The site on this bacterial toxin posed a problem of mixed chemistry. Acidic and basic side chains lay among prolines, small aliphatic groups and tyrosines, so an antibody Fv had to cover nonpolar surface while accommodating charges of both signs. All structures were computed, and every effect on binding was a prediction drawn from the modelled interface, not a measurement.

Target sequence: MPKYILSTEAQNSLKGIQKFSKENFGKNRTKLYLEELRKQLKALAENPSLGVVREDLKVGFYSHFTGSHTIYYRIPPEYIDIIDVLHQSMDPSRHISN

Starting Fv: VH: QVQLQQSGADLVRPGASVKLSCTASGFTFNHLGFHWVKQRPEQGLEWIGRIYPNTGSTKYAPKFQDKATLTADTSSNTAYLQLSSLTSEDTAVYYCGRGSYINSWGQGTTLTVSS VL: DIVMTQSQKLMSTSVGDRVSITCKASQIIEEDVAWYQQKPGQSPKPLIYLGSPRYTGVPDRFTGSGSGTDFTLTINNVQSDDLADYFCLQTEKYPLTFGAGTKLELK

A model of the two together, with the target as the first chain:
């Protein structure tokens, strides 16, 4: 069973991605992109080793690049905690604590 | 469930070096770090450092920077703690742990440094 | 380095009581505090991570709370099996640092 939890910030970021993508690329491309992103989130929950350590941000933080966006996460004992999903051009230090 | 098996108790002389081992089995992810913790009865628990086996990246507490060397072997899922220039202050139980919050602990290895 | 202070080294209690073990950080940290139970001759047993979630198998009478600098492990309905040393750990910044421990004993 895939076990990941989206933080409030990650939920808001996904809504922003959906809105931006729909406005710039249309409804069909947005649907396909969000489906792919959700597949990446699920794959990450099943294998957190797909990402790399990001302790430049905070102890125990990781990131996983998915093309246009990077998933930031940490690994509590029984699930992964999705901290945020940011466009590759964004500075994670401005959007992720510490 | 992850199990951490540590090497057996050791008795060594001052000035020597020792290498303690910790092998993980069960469900585990290679991206999780191994931690080492020292415990003396009146000094409590002291974090020594952490290694990520997949990259070899290490971090040490300042007081252990010149005492401890962490290595790992991903093929055997084993982490090592080497302690150098041993003194009586190194007599302790040494634990390995796994995960960012030290989610799992080994059984401990007793090290005695005595002339 | 972040110093984690457990001001009470020893607490005496009775079966059925409610006890609160405190841990104070030397600077503001987020929820990044873990709690451990250790009995004589055993390795530490994880109880709580990231401030409040319990590890699987930990009874719900153990609760973690707090933020900023003040963190608490509360044990409701203390059982004789709960007699142990209790340590906090901050996992926010390296070096990771433990509290000195609080021993819980029966009156």
């Amino acid at each position: 069973m895939p076990k990941y939890i989206l933080s409030t910030e990650a939920q808001n970021s996904l809504k922003g991605i959906q809105k931006f993508s729909k406005e710039n690329f249309g409804k069909n491309r947005t649907k396909l992109y969000l489906e792919e992103l959700r597949k990446q989130l699920k794959a990450l929950a099943e294998n957190p080793s797909l990402g790399v350590v990001r302790e430049d941000l905070k102890v125990g933080f990781y990131s996983h690049f998915t093309g246009s966006h990077t998933i930031y996460y940490r690994i509590p004992p029984e699930y992964i905690d999705i901290i945020d999903v940011l466009h590759q051009s964004m500075d994670p230090s401005r959007h992720i604590s510490n | 469930q992850v199990q951490l098996q540590q090497s057996g108790a050791d008795l060594v002389r001052p000035g020597a070096s020792v290498k303690l081992s910790c092998t993980a089995s069960g469900f585990t992810f290679n991206h999780l770090g191994f931690h080492w913790v020292k415990q003396r009865p009146e000094q409590g628990l002291e974090w020594i450092g952490r290694i990520y086996p997949n990259t070899g990246s290490t971090k040490y507490a300042p007081k252990f920077q010149d005492k401890a060397t962490l290595t790992a072997d991903t093929s055997s899922n084993t982490a090592y703690l080497q302690l150098s220039s041993l003194t009586s202050e190194d007599t302790a139980v040494y634990y390995c742990g796994r995960g960012s919050y030290i989610n799992s602990w080994g059984q401990g290895t007793t090290l005695t440094v005595s002339s | 380095d972040i110093v984690m202070t457990q001001s009470q080294k020893l607490m005496s209690t009775s079966v059925g009581d409610r006890v609160s073990i405190t841990c104070k950080a030397s600077q503001i940290i987020e929820e990044d505090v873990a709690w451990y139970q250790q009995k004589p001759g055993q390795s530490p047993k994880p109880l709580i991570y990231l401030g409040s979630p319990r590890y699987t198998g930990v009874p719900d009478r153990f609760t973690g709370s707090g933020s900023g600098t003040d963190f608490t492990l509360t044990i409701n309905n203390v059982q004789s099996d709960d007699l142990a040393d209790y340590f906090c750990l901050q996992t926010e910044k390296y070096p990771l640092t433990f509290g000195a421990g609080t021993k819980l004993e029966l009156k």

Heavy- and light-chain residues carry the prefixes H: and L:, target residues carry none, and numbering is sequential along each chain. At the start, the heavy chain lay against P48, S49, Y62 and I75, and both chains met E55 and the P76–P77 loop. Acidic residues of CDR-L1 paired with K58 and R74.

In the first round, H:L32->F, H:Y101->Q, L:E30->S and L:E31->W made predicted binding far weaker. The original heavy-chain residues had rested on I75 and P76, and the glutamates had formed salt bridges with K58 and R74. The variant could not be placed reliably on the target, so its contacts were unknown. Removing charge pairs while reshaping nonpolar contacts was a plausible cause, and the starting design was retained.

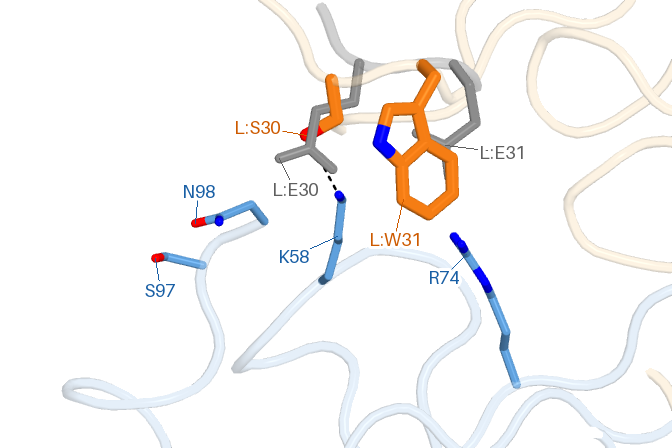
L:E30->S and L:E31->W near K58 and R74, with old side chains gray, new ones orange and target residues blue in all close-ups. Only one of the repeated predictions is pictured each time, with dashes for its possible hydrogen bonds; the text counts only contacts that most of the models share.

Carrying H:S100->D in CDR-H3, the binder formed a stronger modelled interaction than the starting design. Serine had only grazed G60 and Y62, whereas aspartate packed against both and hydrogen-bonded to Y62. A carboxylate is a good acceptor for a tyrosine hydroxyl, and this apparently outweighed losing the H:H31 backbone bond to Y62 and the L:Y49 contact with Y79. The mutation was carried forward.

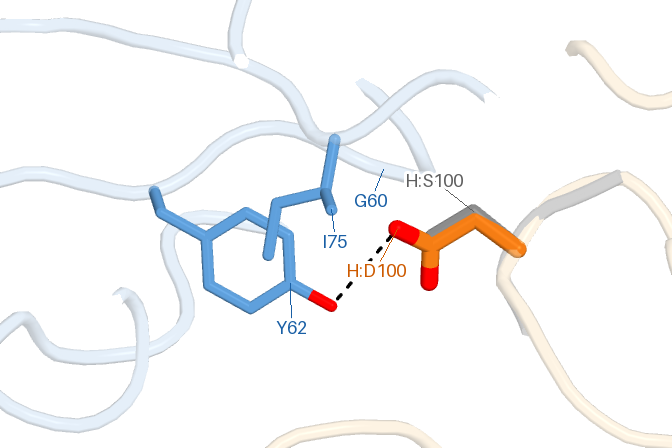
H:S100->D beside G60, Y62 and I75.

The binder was next changed by H:H31->F, H:Y52->R, H:N103->E and L:Y55->F, and predicted binding improved. Phenylalanine in CDR-H1 kept the histidine's contacts with P48 and S49 and extended to Y62 and I75, a largely nonpolar patch suited to its ring. Arginine in CDR-H2 still lay on V53 but added a salt bridge to E55 and a hydrogen bond to Y62. H:E103 sat more closely on P77, which L:F55 covered as tyrosine had. Elsewhere, L:D32 packed on K58 and L:E92 formed a backbone hydrogen bond with V59. No mutation could be credited alone, and all four entered the best design so far.

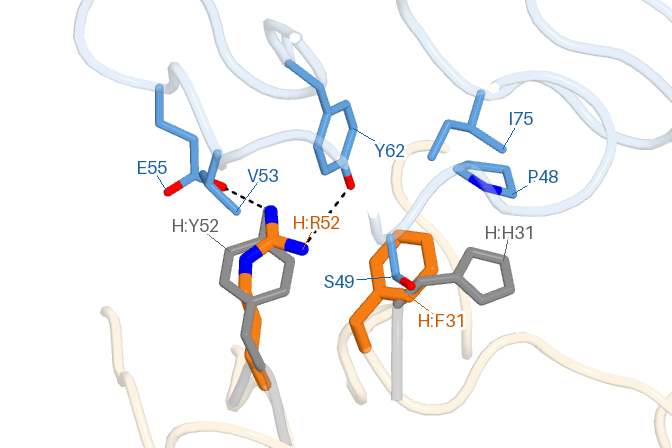
H:H31->F and H:Y52->R among P48, S49, V53, E55, Y62 and I75.

L:E30->D with L:Y94->L left predicted affinity about where it was. The shorter acid preserved the salt bridge to K58. Leucine in CDR-L3 gave up the tyrosine's hydrogen bond and packing with E55 but stayed on V59, which L:L96 now also reached, perhaps in compensation. The pair was not adopted.

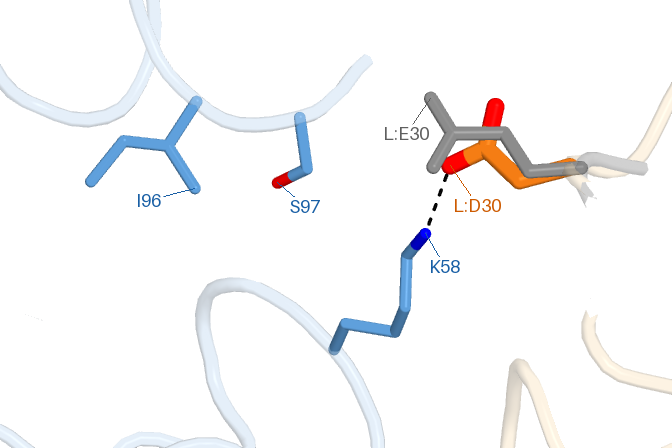
L:E30->D near K58, I96 and S97.

For H:D100->S with H:Y101->H, the computed consequence was a large loss of binding. Restoring serine removed the hydrogen bond to Y62 and loosened contact with G60. Histidine, smaller and more polar than tyrosine, only brushed I75 and P76, where the larger ring had rested on the proline. Adjacent CDR-H3 contacts thus weakened together, and the variant was discarded.

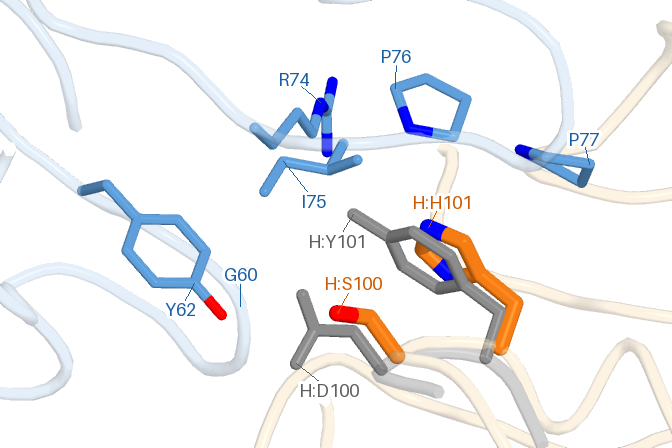
H:D100->S and H:Y101->H with G60, Y62, I75 and P76.

According to the structural model, H:D100->H alone greatly decreased binding. Histidine lay against V59 and G60 and left Y62. The H:R52 hydrogen bond to Y62 and the packing of L:D32 on K58 also disappeared. This suggested that the small carboxylate helped organize the surrounding interface in a way that a bulkier, mostly neutral ring could not. Aspartate stayed.

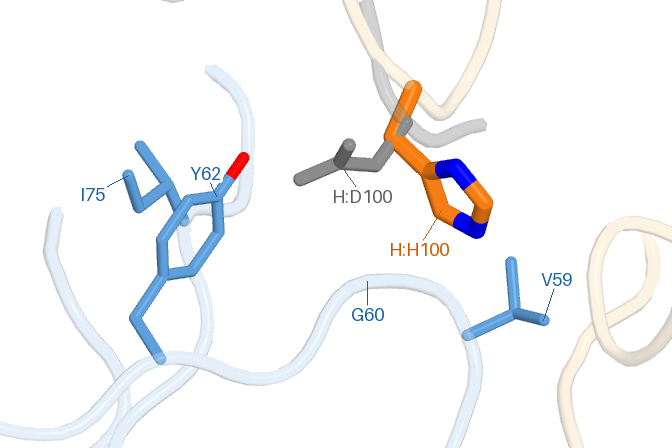
H:D100->H next to V59, G60 and Y62.

Together, L:L50->I, L:F55->Y, L:T56->L and L:Y94->E made predicted binding weaker. In CDR-L2, isoleucine kept R74 but lost P76, the restored tyrosine still covered P77, and leucine could not reproduce the threonine's hydrogen bond to E78. Glutamate at L:94 remained on V59 but replaced a hydrogen bond to E55 with a nearby like charge. Since leucine had been tolerated there, repulsion was a likelier cost than the missing bond, although it was not isolated. None was kept.

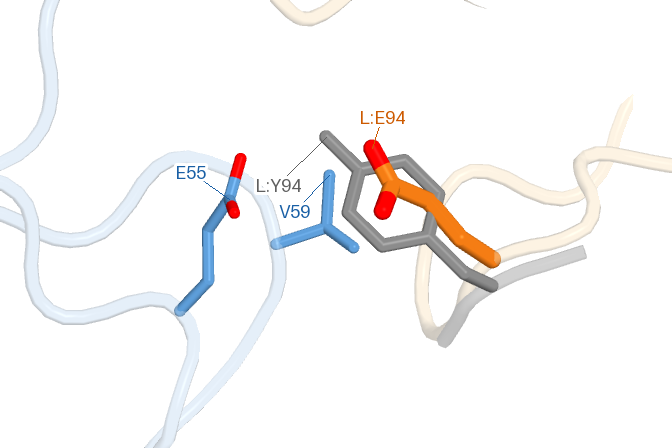
L:Y94->E beside E55 and V59.

Carrying H:L32->N, L:D32->E, L:Y49->K and L:L50->I, the binder was predicted to interact far more weakly than the best design so far. H:L32 had lightly touched Y62 and I75, L:D32 had bridged K58 and R74, framework residue L:Y49 had covered P76 and P77, and L:L50 had lain on R74 and P76. No dependable arrangement emerged for the variant, which was dropped. Lysine may have been a poor cover for the prolines, but no new contacts were available to support this.

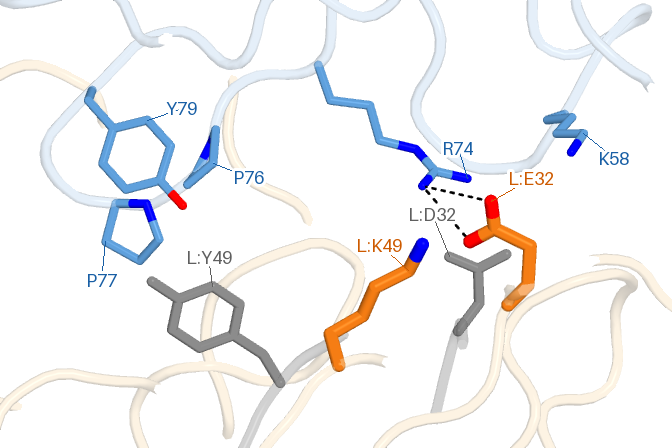
L:D32->E and L:Y49->K with K58, R74, P76 and P77.

CDR-L3 was then changed by L:T91->L and L:E92->N, and an enhancement of predicted binding followed. Position L:91 made only glancing contact with V59 before and after. Asparagine gave up the glutamate's packing on K58 and its backbone bond with V59. H:L32 settled onto I75, while H:D100 lost its packing on G60 and L:D32 its packing on K58. These contacts did not explain the gain. Both mutations joined the best design so far.

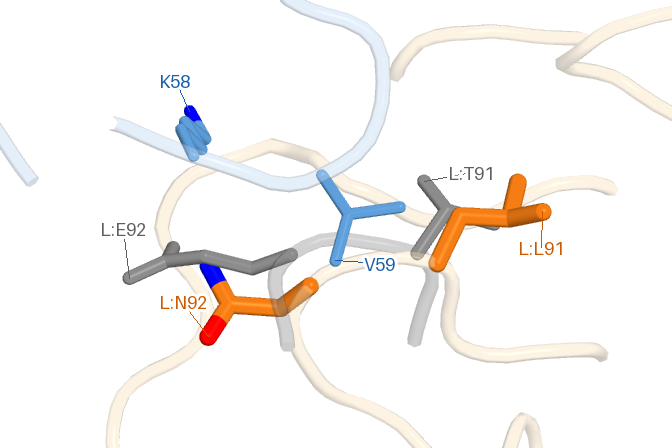
L:T91->L and L:E92->N near K58 and V59.

The combination of H:F31->Y, L:E30->D, L:L50->I and L:L91->A weakened predicted affinity. Tyrosine kept P48, S49 and I75 but lost Y62, and aspartate kept K58 but lost N98. Isoleucine added P76 to its R74 contact, and alanine, like leucine, scarcely met V59. H:D100 regained G60 and L:N92 made the backbone bond with V59, but H:L32 left I75. Poorer packing around Y62 and I75 may have mattered more than these gains. The set was not retained.

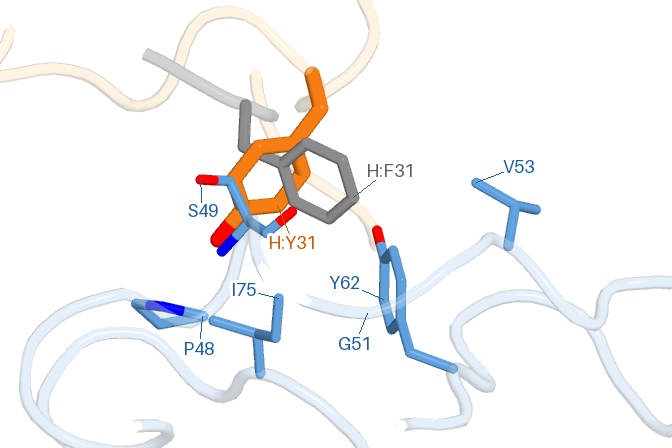
H:F31->Y among P48, S49, Y62 and I75.

The modelled consequence of L:N92->D was a loss of binding. Asparagine had made little contact with K58 or V59, whereas aspartate formed a salt bridge with K58, and H:L32 again left I75. Because L:E30 and L:D32 already paired with that lysine, another carboxylate may have added more crowding of charge than attraction. This reading also fitted the earlier gain when glutamate was replaced here. Asparagine stayed.

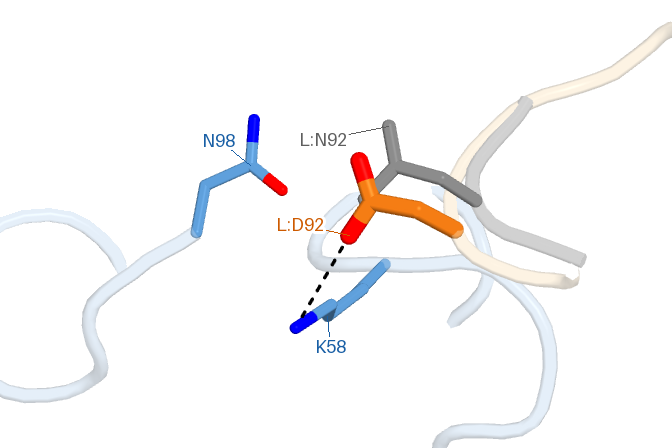
L:N92->D near K58 and N98.

According to the model, H:F31->L, L:Y49->E, L:F55->L and L:K93->N left binding essentially unaffected. H:L31 held S49, Y62 and I75 but not P48. L:E49 lost P76 but stayed on P77, as did L:L55, and L:93 remained marginal to V59. L:L50 lost R74, while H:Y101 reached P77 and L:S52 packed and hydrogen-bonded with Y79. The new contacts may have offset the losses, and these aromatic rings seemed dispensable in this combination. The best design so far stood.

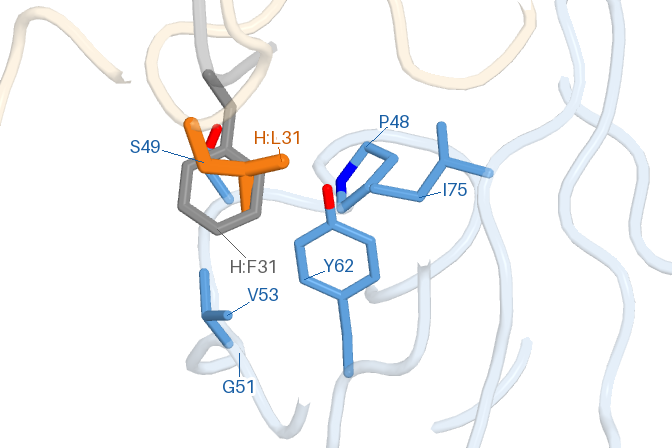
H:F31->L among P48, S49, Y62 and I75.

H:N30->T with H:Y101->M made predicted binding much the same. Neither residue at H:30 engaged the target consistently. Methionine lay on R74 and P76, where tyrosine had covered I75 and P76, and the L:L91 backbone gained a hydrogen bond to R74. A long nonpolar side chain could apparently stand in for the ring against the proline. The pair was not carried forward.

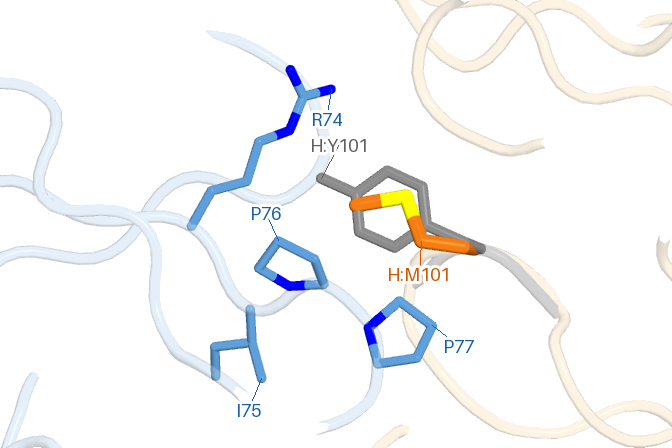
H:Y101->M beside R74, I75 and P76.

Carrying H:D100->H, H:Y101->H, L:E30->D and L:Y94->L, the binder formed a far weaker modelled interaction. This time H:H100 kept the packing and hydrogen bond with Y62, and L:D30 kept K58 and N98. However, H:H101 only skimmed I75, P76 and P77, L:L94 lost E55 and most of its contact with V59, and H:L32 left I75. The light-chain pair had been neutral earlier, which implicated the histidines, and a bond to Y62 was evidently not sufficient. The variant was rejected.

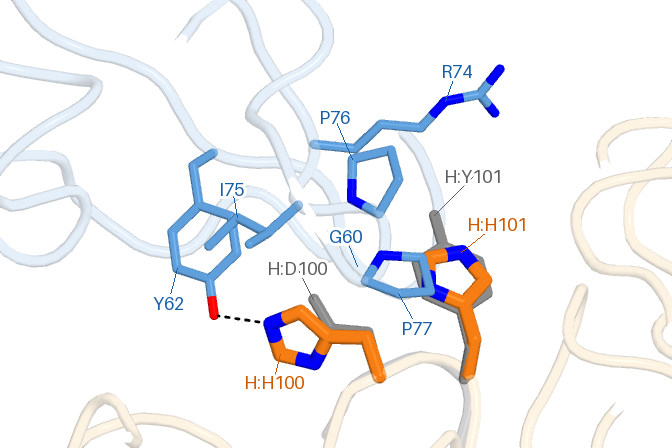
H:D100->H and H:Y101->H with Y62, I75, P76 and P77.

The binder was changed by H:L32->A, H:Y101->S, L:D32->L and L:L50->W, and predicted binding was severely impaired. Alanine and serine no longer held steady contact with the target, abandoning I75 and P76, and leucine removed a salt bridge to K58. Tryptophan added P76 to the R74 contact and H:D100 regained G60, but these gains apparently could not replace the lost packing and charge pairing. The mutations were discarded.

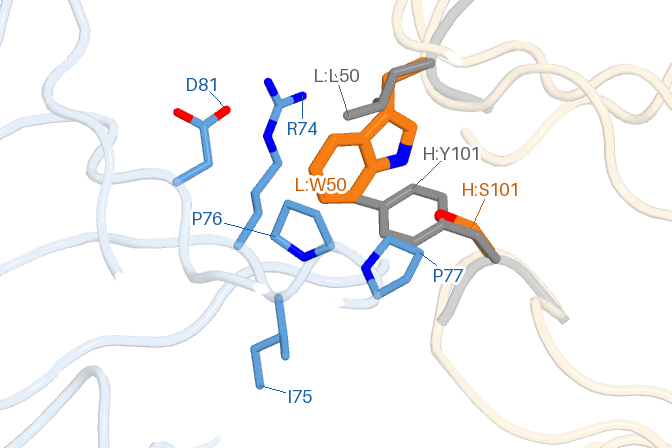
L:L50->W and H:Y101->S with R74, I75 and P76.

The best design overall was therefore that of the ninth round, combining H:H31->F, H:Y52->R, H:S100->D, H:N103->E, L:Y55->F, L:T91->L and L:E92->N. It was predicted to bind far better than the starting Fv, with a confidently modelled interface.

Final Fv: VH: QVQLQQSGADLVRPGASVKLSCTASGFTFNFLGFHWVKQRPEQGLEWIGRIRPNTGSTKYAPKFQDKATLTADTSSNTAYLQLSSLTSEDTAVYYCGRGDYIESWGQGTTLTVSS VL: DIVMTQSQKLMSTSVGDRVSITCKASQIIEEDVAWYQQKPGQSPKPLIYLGSPRFTGVPDRFTGSGSGTDFTLTINNVQSDDLADYFCLQLNKYPLTFGAGTKLELK

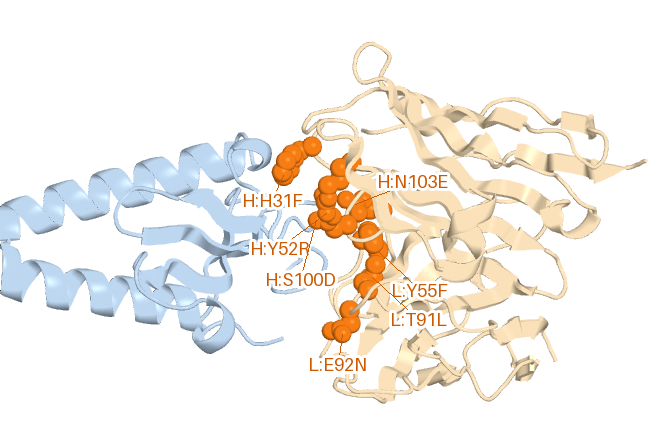
The final complex, with the target pale blue, the binder pale orange and side chains that differ from the start as orange spheres.

The predictions favored an interface built around Y62 and the I75–P77 stretch. The clearest preference was for aspartate at H:100, hydrogen-bonded to Y62. Around it, they favored phenylalanine at H:31, with leucine tolerated, leucine at H:32 against I75, and tyrosine or methionine at H:101 over P76. Complementary charges completed the site: arginines at H:50 and H:52 for E55, and acids at L:30, L:31 and L:32 for K58 and R74. L:Y49, L:F55 and H:E103 covered P77 and L:T56 bonded to E78, while tyrosine or leucine at L:94 met V59.

The predictions argued against histidine at H:100 and against an acid at L:92, even one that formed a salt bridge. On the weaker evidence of grouped mutations, they also disfavored smaller or more polar residues at H:101, an acid at L:94 facing E55, and removal of the CDR-L1 carboxylates.